Gluconokinase, the enzyme that phosphorylates gluconate, offers a largely nonpolar patch of helices and loops at this site, edged with exposed backbone and a few charges. A binder has to cover the greasy side chains while giving partners to any polar groups it cuts off from water. All structures and binding effects here are model predictions, and experiments might show otherwise.

Target sequence: MSGPSSLRPAAAAGVDPAGSDPVLARSRVVILAGVSGSGKSVVGAALAGTLGLPFADGDAFHPPRNVAKMSAGQPLTDTDRWPWLDAIGTLIDQWRATGQGGVVACSALRRVYRDRLSAGRPEVVFAFLDVPWAVLVHRVANRTGHFMPTSLLASQLAALEPPHVGEPTVRVLVGERTTVQEQVTAIVTGIAGTGGAVV

Starting binder: DEKERRKFGRKAMVQFLSIAKDKIKEYKKKYADDKAKIKELEKLYKEMEKIIKKYDKTDDSKEADEIFEEFFEVLRKLLRMAQRR

Folding the sequences together gives this model.
């Protein structure tokens, strides 16, 4: 935690996952973003468990038409994605209505997708898992017995717009040996730096 | 191990190089009149080939990972350019 994040020093190890303001942490919505294979769901579930928050996999919110396209290996268009992103937004709004935070895994690779999820929702912060390509490619190979889903990864690479300055984003550098817990700690620390007093 | 990491990394770069070639072919088919952009896409493709050769020449694993990252940055630029007119 950089700067005066209320009552607790921020550090990678030993940090209270709720940070220095447990009420504020529990009311935040953290969207785990990044390319396929970056660990969004694993890290997101761990973060949710640490914070005592619900976890949702954003892929579960695709309408049946999108599921059929993805199963056929067809890339989704922006038009395909708007209903999907809006469904995730509805979930976030339901959480806000009950004072509940949450964690969502959603690639959110383009700026316009992130804007759609965060517009009018000051509780939203993105945790962007920044995995070097050398690490990502080897992770995918190890999981698949050296099968590389090259076409799908290429489409994600083409879509990728890294977060820009001014976006409500915590970028988490994920090295080959970076543990899930280290990533959770970095996210909690970084959240306190992005909007600790927003109501 | 390090040998397997290098071998797989090289194989991956070759597979992605093939994807880049296909995307340039698609772009040429759709936008044959955009000769300036086609030339820039082909320049990026040649740069990717040079990066693979550079990867093959290095003995240092840290340098190899950096070269691998360089390859993917050029690939990203190519794919984004080829995606729309």

The binder is an 85-residue minibinder that faces the target with helices 1 and 3. Every substitution is in the binder, and residues numbered above 100 belong to the target. Each mutant is built on and compared with the template, the best design so far.

## Mutant 1

In a word, the prediction for R5N, L75Y and R80V is worse, and by a wide margin. In the template, Arg5 forms a salt bridge with Glu176, Leu75 rests on Leu157, and Arg80 pairs with Glu161 while hydrogen bonding to the target backbone. The mutant has no reliable placement, perhaps because neither Asn nor Val can replace those charge pairs.

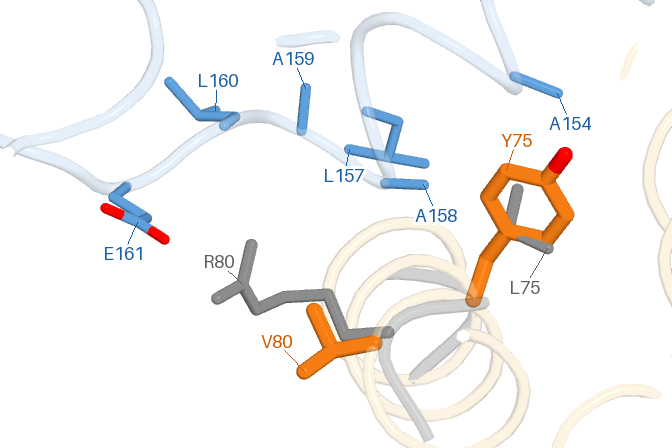
R80V and L75Y overlaid on the template's pose near target Leu157, Ala158 and Glu161, with old side chains gray, new ones orange and target residues blue. These views use one predicted model apiece and draw its polar contacts as dashes; some don't hold up in repeat predictions, and the text doesn't count them.

## Mutant 2

G9D, Q15K and R76E probably leave the binder holding far less tightly, the model suggests. Gly9 and Gln15 contribute little contact, but Arg76 lies against Leu157 and Leu160 and hydrogen bonds to the Leu160 backbone. Glutamate cannot donate that bond, which may be why no convincing complex emerges.

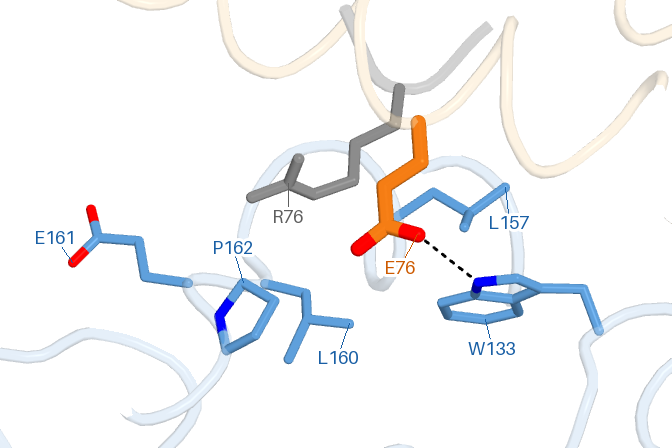
R76E with target Trp133, Leu157, Leu160 and Glu161.

## Mutant 3

R5Y, E69R and R84Q render the binder much less potent in the prediction. Glu69 sits against Pro132 and Trp133 and hydrogen bonds to the backbone of Trp133 and Ala134. A carboxylate suits the free NH groups at the start of a helix, whereas arginine is itself a donor. The Arg5 salt bridge also goes, and removing Arg84 from beside the like-charged Arg110 does not rescue the pose.

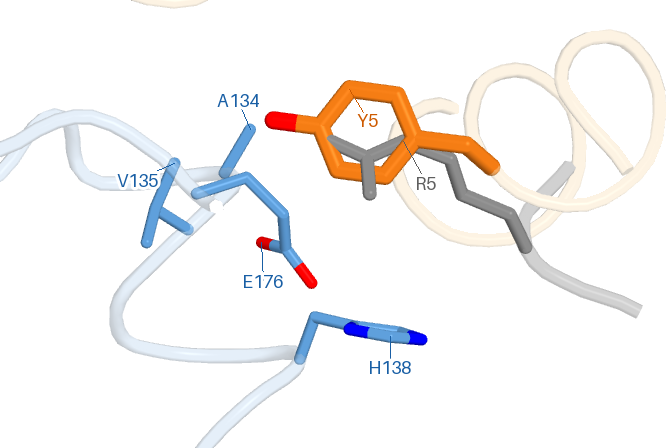
R5Y with target His138 and Glu176.

## Mutant 4

The model says A12V, F16W and Q83M leave the interface about as strong as before. Val12 reaches Val137 and Phe147, and Met83 settles against Ala154, Ser155 and Ala158. Trp16 trades Met148 and Thr150 for Pro149 and Leu157, while Arg80 loses its bond to Ala158. Gains and losses seem to cancel, and the template stays.

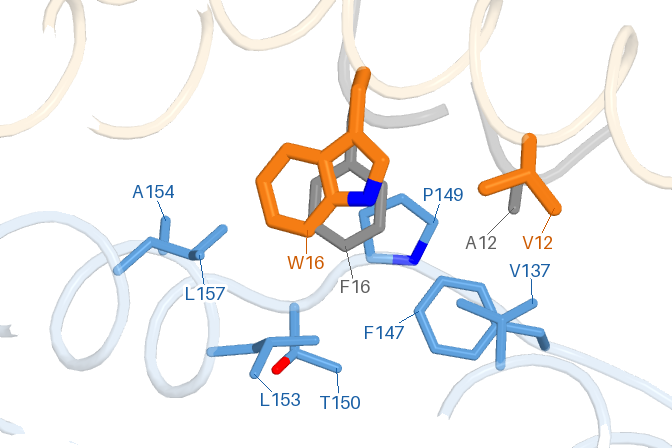
F16W and A12V with target Val137, Phe147, Pro149 and Leu157.

## Mutant 5

For F68A, E69Y and F72L, the computed verdict is much worse. Phe68 and Phe72 both cover Trp133 and Val137. Shrinking them while removing the Glu69 carboxylate plausibly strips this patch of both packing and hydrogen bonds, and the binder's position becomes uncertain.

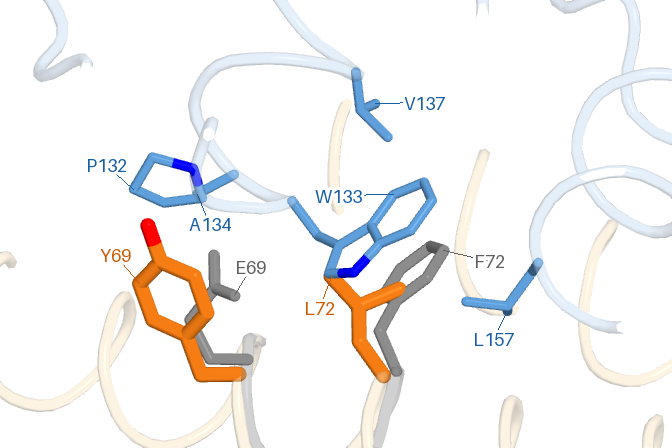
E69Y and F72L overlaid on the template's pose near target Pro132, Trp133 and Val137.

## Mutant 6

R5Y, L75W and Q83Y are expected to loosen binding greatly. Gln83 only grazes Ala158, but losing Arg5 removes the Glu176 salt bridge, and tryptophan may be too large where Leu75 meets Leu157. Without a dependable pose, these causes cannot be separated.

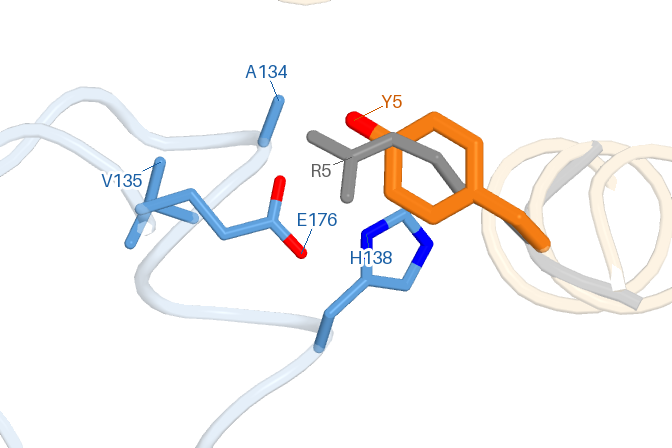
R5Y overlaid on the template's pose near target His138 and Glu176.

## Mutant 7

I19T, S61L and F68I make the binder more potent in the prediction. Ile68 keeps only Ala134 of Phe68's partners, Trp133, Ala134 and Val137. Thr19 just brushes Thr150, where Ile19 packed, and position 61 has no lasting target contact either way. The thinner contacts do not explain the gain. All three substitutions pass into the new template.

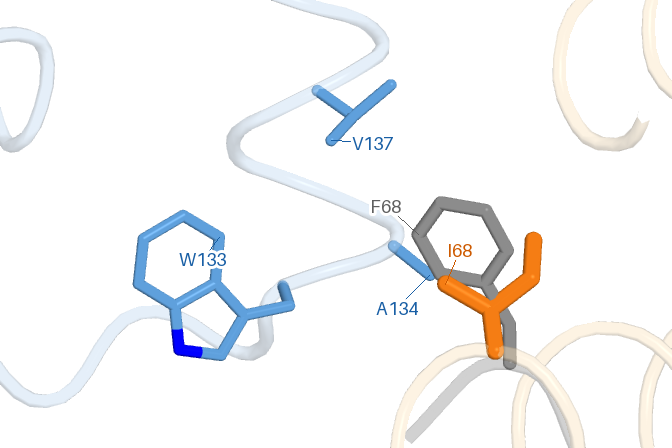
F68I with target Trp133, Ala134 and Val137.

## Mutant 8

According to the model, A12D, F72L and R76Q severely weaken the interface, leaving no settled pose. Asp12 would put a charge beside the nonpolar Val137, and Leu72 offers Trp133 less surface than phenylalanine. Gln76 can donate hydrogen bonds but may be too short to reach the Leu160 backbone.

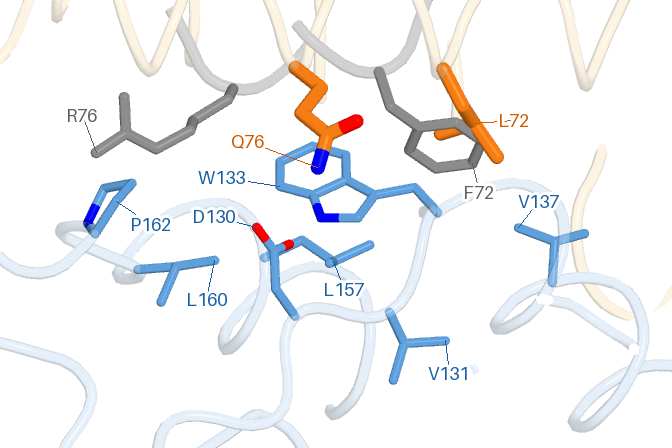
F72L and R76Q with target Trp133, Val137, Leu157 and Leu160.

## Mutant 9

Summed up, D65N, E69A and R76L are predicted to be far worse. Asn is a modest change from Asp65, which rests on Ala134. However, the Ala69 and Leu76 side chains cannot hydrogen bond, so two links to the target backbone go together, a likely reason that no clear pose is found.

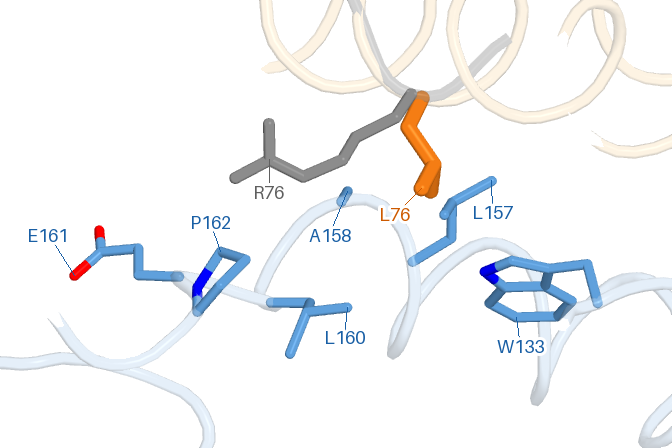
R76L overlaid on the template's pose near target Leu157, Leu160 and Glu161.

## Mutant 10

Q15V, E69M and L79I probably leave a much looser binder, by the model's estimate. Gln15 hardly meets the target, and Ile79 preserves the nonpolar character of Leu79 beside Ala154, though it branches differently. Methionine has glutamate's reach without its carboxylate, making Glu69 the main suspect for the lost pose.

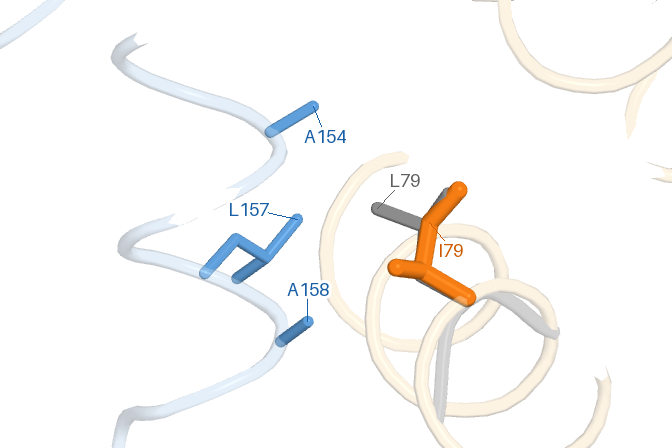
L79I overlaid on the template's pose near target Ala154, Leu157 and Ala158.

## Mutant 11

F8L, E40K and Y55H render the binder more potent, as computed. Phe8 spans Val137, Ala141, His146 and Met148, while Leu8 keeps just Ala141. Positions 40 and 55 lie on helix 2, with no steady target contact before or after. The contacts do not account for the improvement, and no single substitution can be credited. This mutant becomes the template.

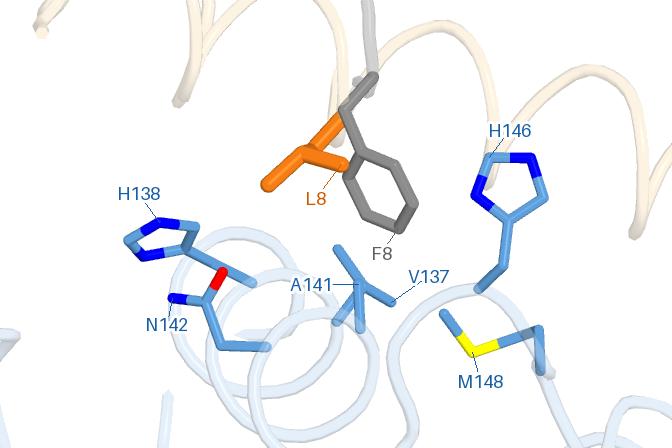
F8L with target Val137, Ala141, His146 and Met148.

## Mutant 12

The model says G9A, A12V and D65M weaken the interface greatly. Yet Ala9 grazes His138, Val12 adds Phe147 to its Val137 contact, and Met65 adds His138 to Ala134. Phe16 does lose Met148, so added bulk may shift the helices, but the cause is unclear. A12V also appears in the neutral mutant 4, so it is not necessarily harmful.

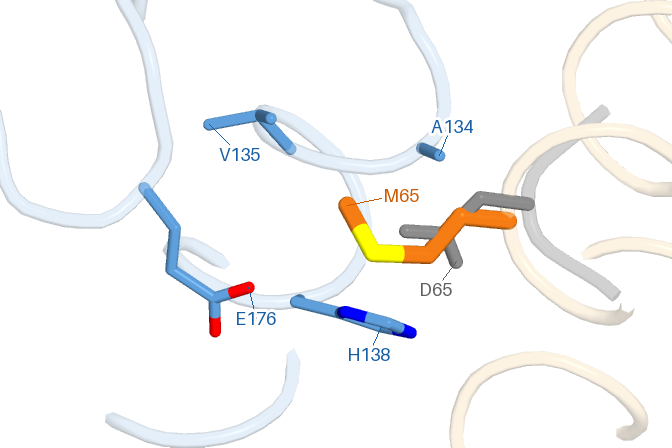
D65M with target Ala134, His138 and Glu176.

## Mutant 13

The short prediction for R5E, F16Y and Q83N is far worse. Arg5, which now engages His138 as well as Glu176, gives way to a negative charge beside Glu176, probably turning attraction into repulsion. Tyr16 keeps Thr150 and Leu153 but loses Met148 and Ala154, so its hydroxyl may suit this mostly nonpolar patch poorly. Position 83 remains marginal.

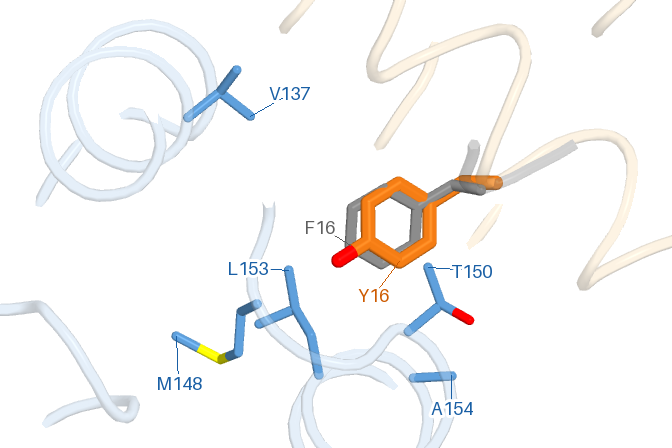
F16Y with target Met148, Thr150, Leu153 and Ala154.

## Mutant 14

K11E, A12K and R76E are likely to leave binding much weaker in the model. Lys11 only skims His146, but Lys12 brings a charge to Val137, and Glu76 cannot replace Arg76's bonds to the Leu157 and Leu160 backbone. As in mutant 2, no trustworthy pose results.

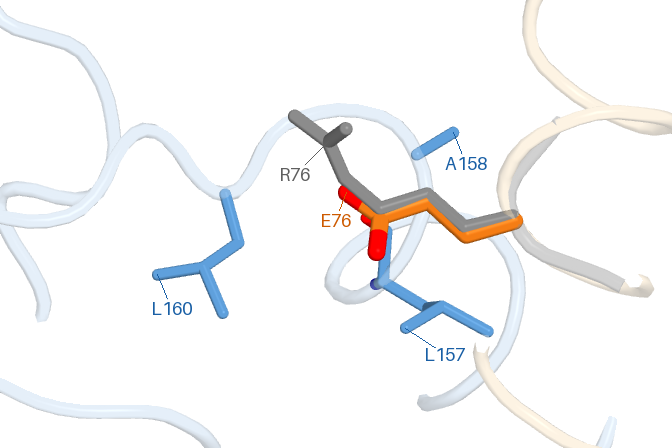
R76E overlaid on the template's pose near target Leu157, Ala158 and Leu160.

## Mutant 15

A12L, E69L and R76Y sharply reduce predicted potency, and the binder finds no definite position. Leu12 may crowd Val137, Leu69 cannot accept backbone hydrogen bonds, and Tyr76 lacks arginine's multiple donors. Greater hydrophobicity seems a poor exchange for these polar links.

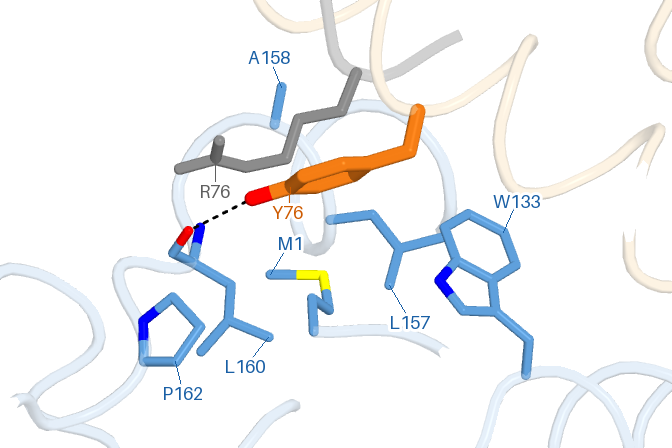
R76Y with target Trp133, Leu157, Leu160 and Pro162.

## Mutant 16

The model has R5M, D65Y and R76K weakening the interface substantially. Met5 stays against His138 but loses the salt bridge, while Tyr65 gains hydrogen bonds to His138 and Glu176. Lys76 still lies on Leu157 but makes neither backbone bond, suggesting that positive charge alone cannot stand in for arginine.

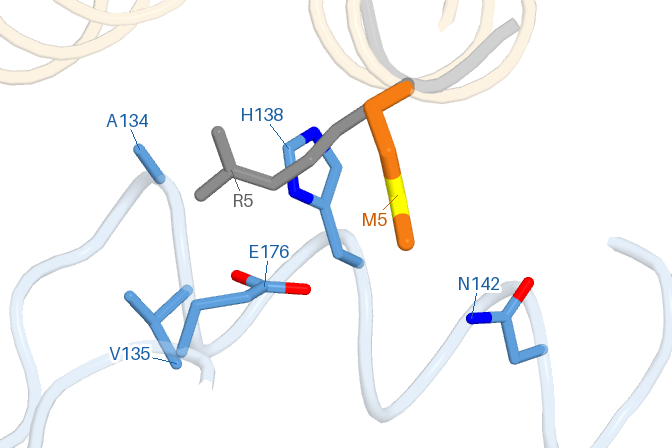
R5M with target His138 and Glu176.

## What the predictions favor

The best design is mutant 11, predicted to bind far better than the start, with a confidently modelled interface. It carries F8L, I19T, E40K, Y55H, S61L and F68I.

Final binder: DEKERRKLGRKAMVQFLSTAKDKIKEYKKKYADDKAKIKKLEKLYKEMEKIIKKHDKTDDLKEADEIIEEFFEVLRKLLRMAQRR

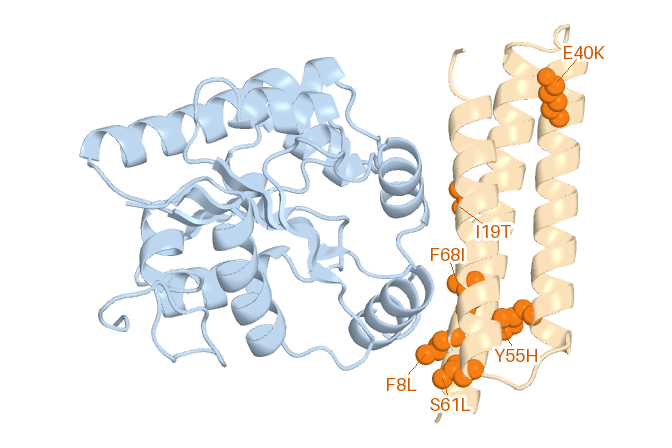
The final complex, with the target pale blue, the binder pale orange and side chains that differ from the start as orange spheres.

The predictions favor a nonpolar center held by well-placed polar groups. Binder Glu69 bonds to the backbone of Trp133 and Ala134, Arg76 to that of Leu157 and Leu160, and Arg80 to that of Ala158, while Arg5 engages His138 and Glu176. Every mutant replacing one of these four fares far worse, although always alongside other substitutions.

Between them, the models favor Phe16 against Met148, Leu153 and Ala154, Phe72 against Trp133 and Val137, and Leu75 and Leu79 against Leu157 and Ala154 respectively. Aliphatic side chains suffice at positions 8 and 68, and Thr19 hydrogen bonds to Thr150 in the final model. They argue against charge or much bulk at position 12, an acid at position 5, and trading backbone hydrogen bonds for extra hydrophobic contact.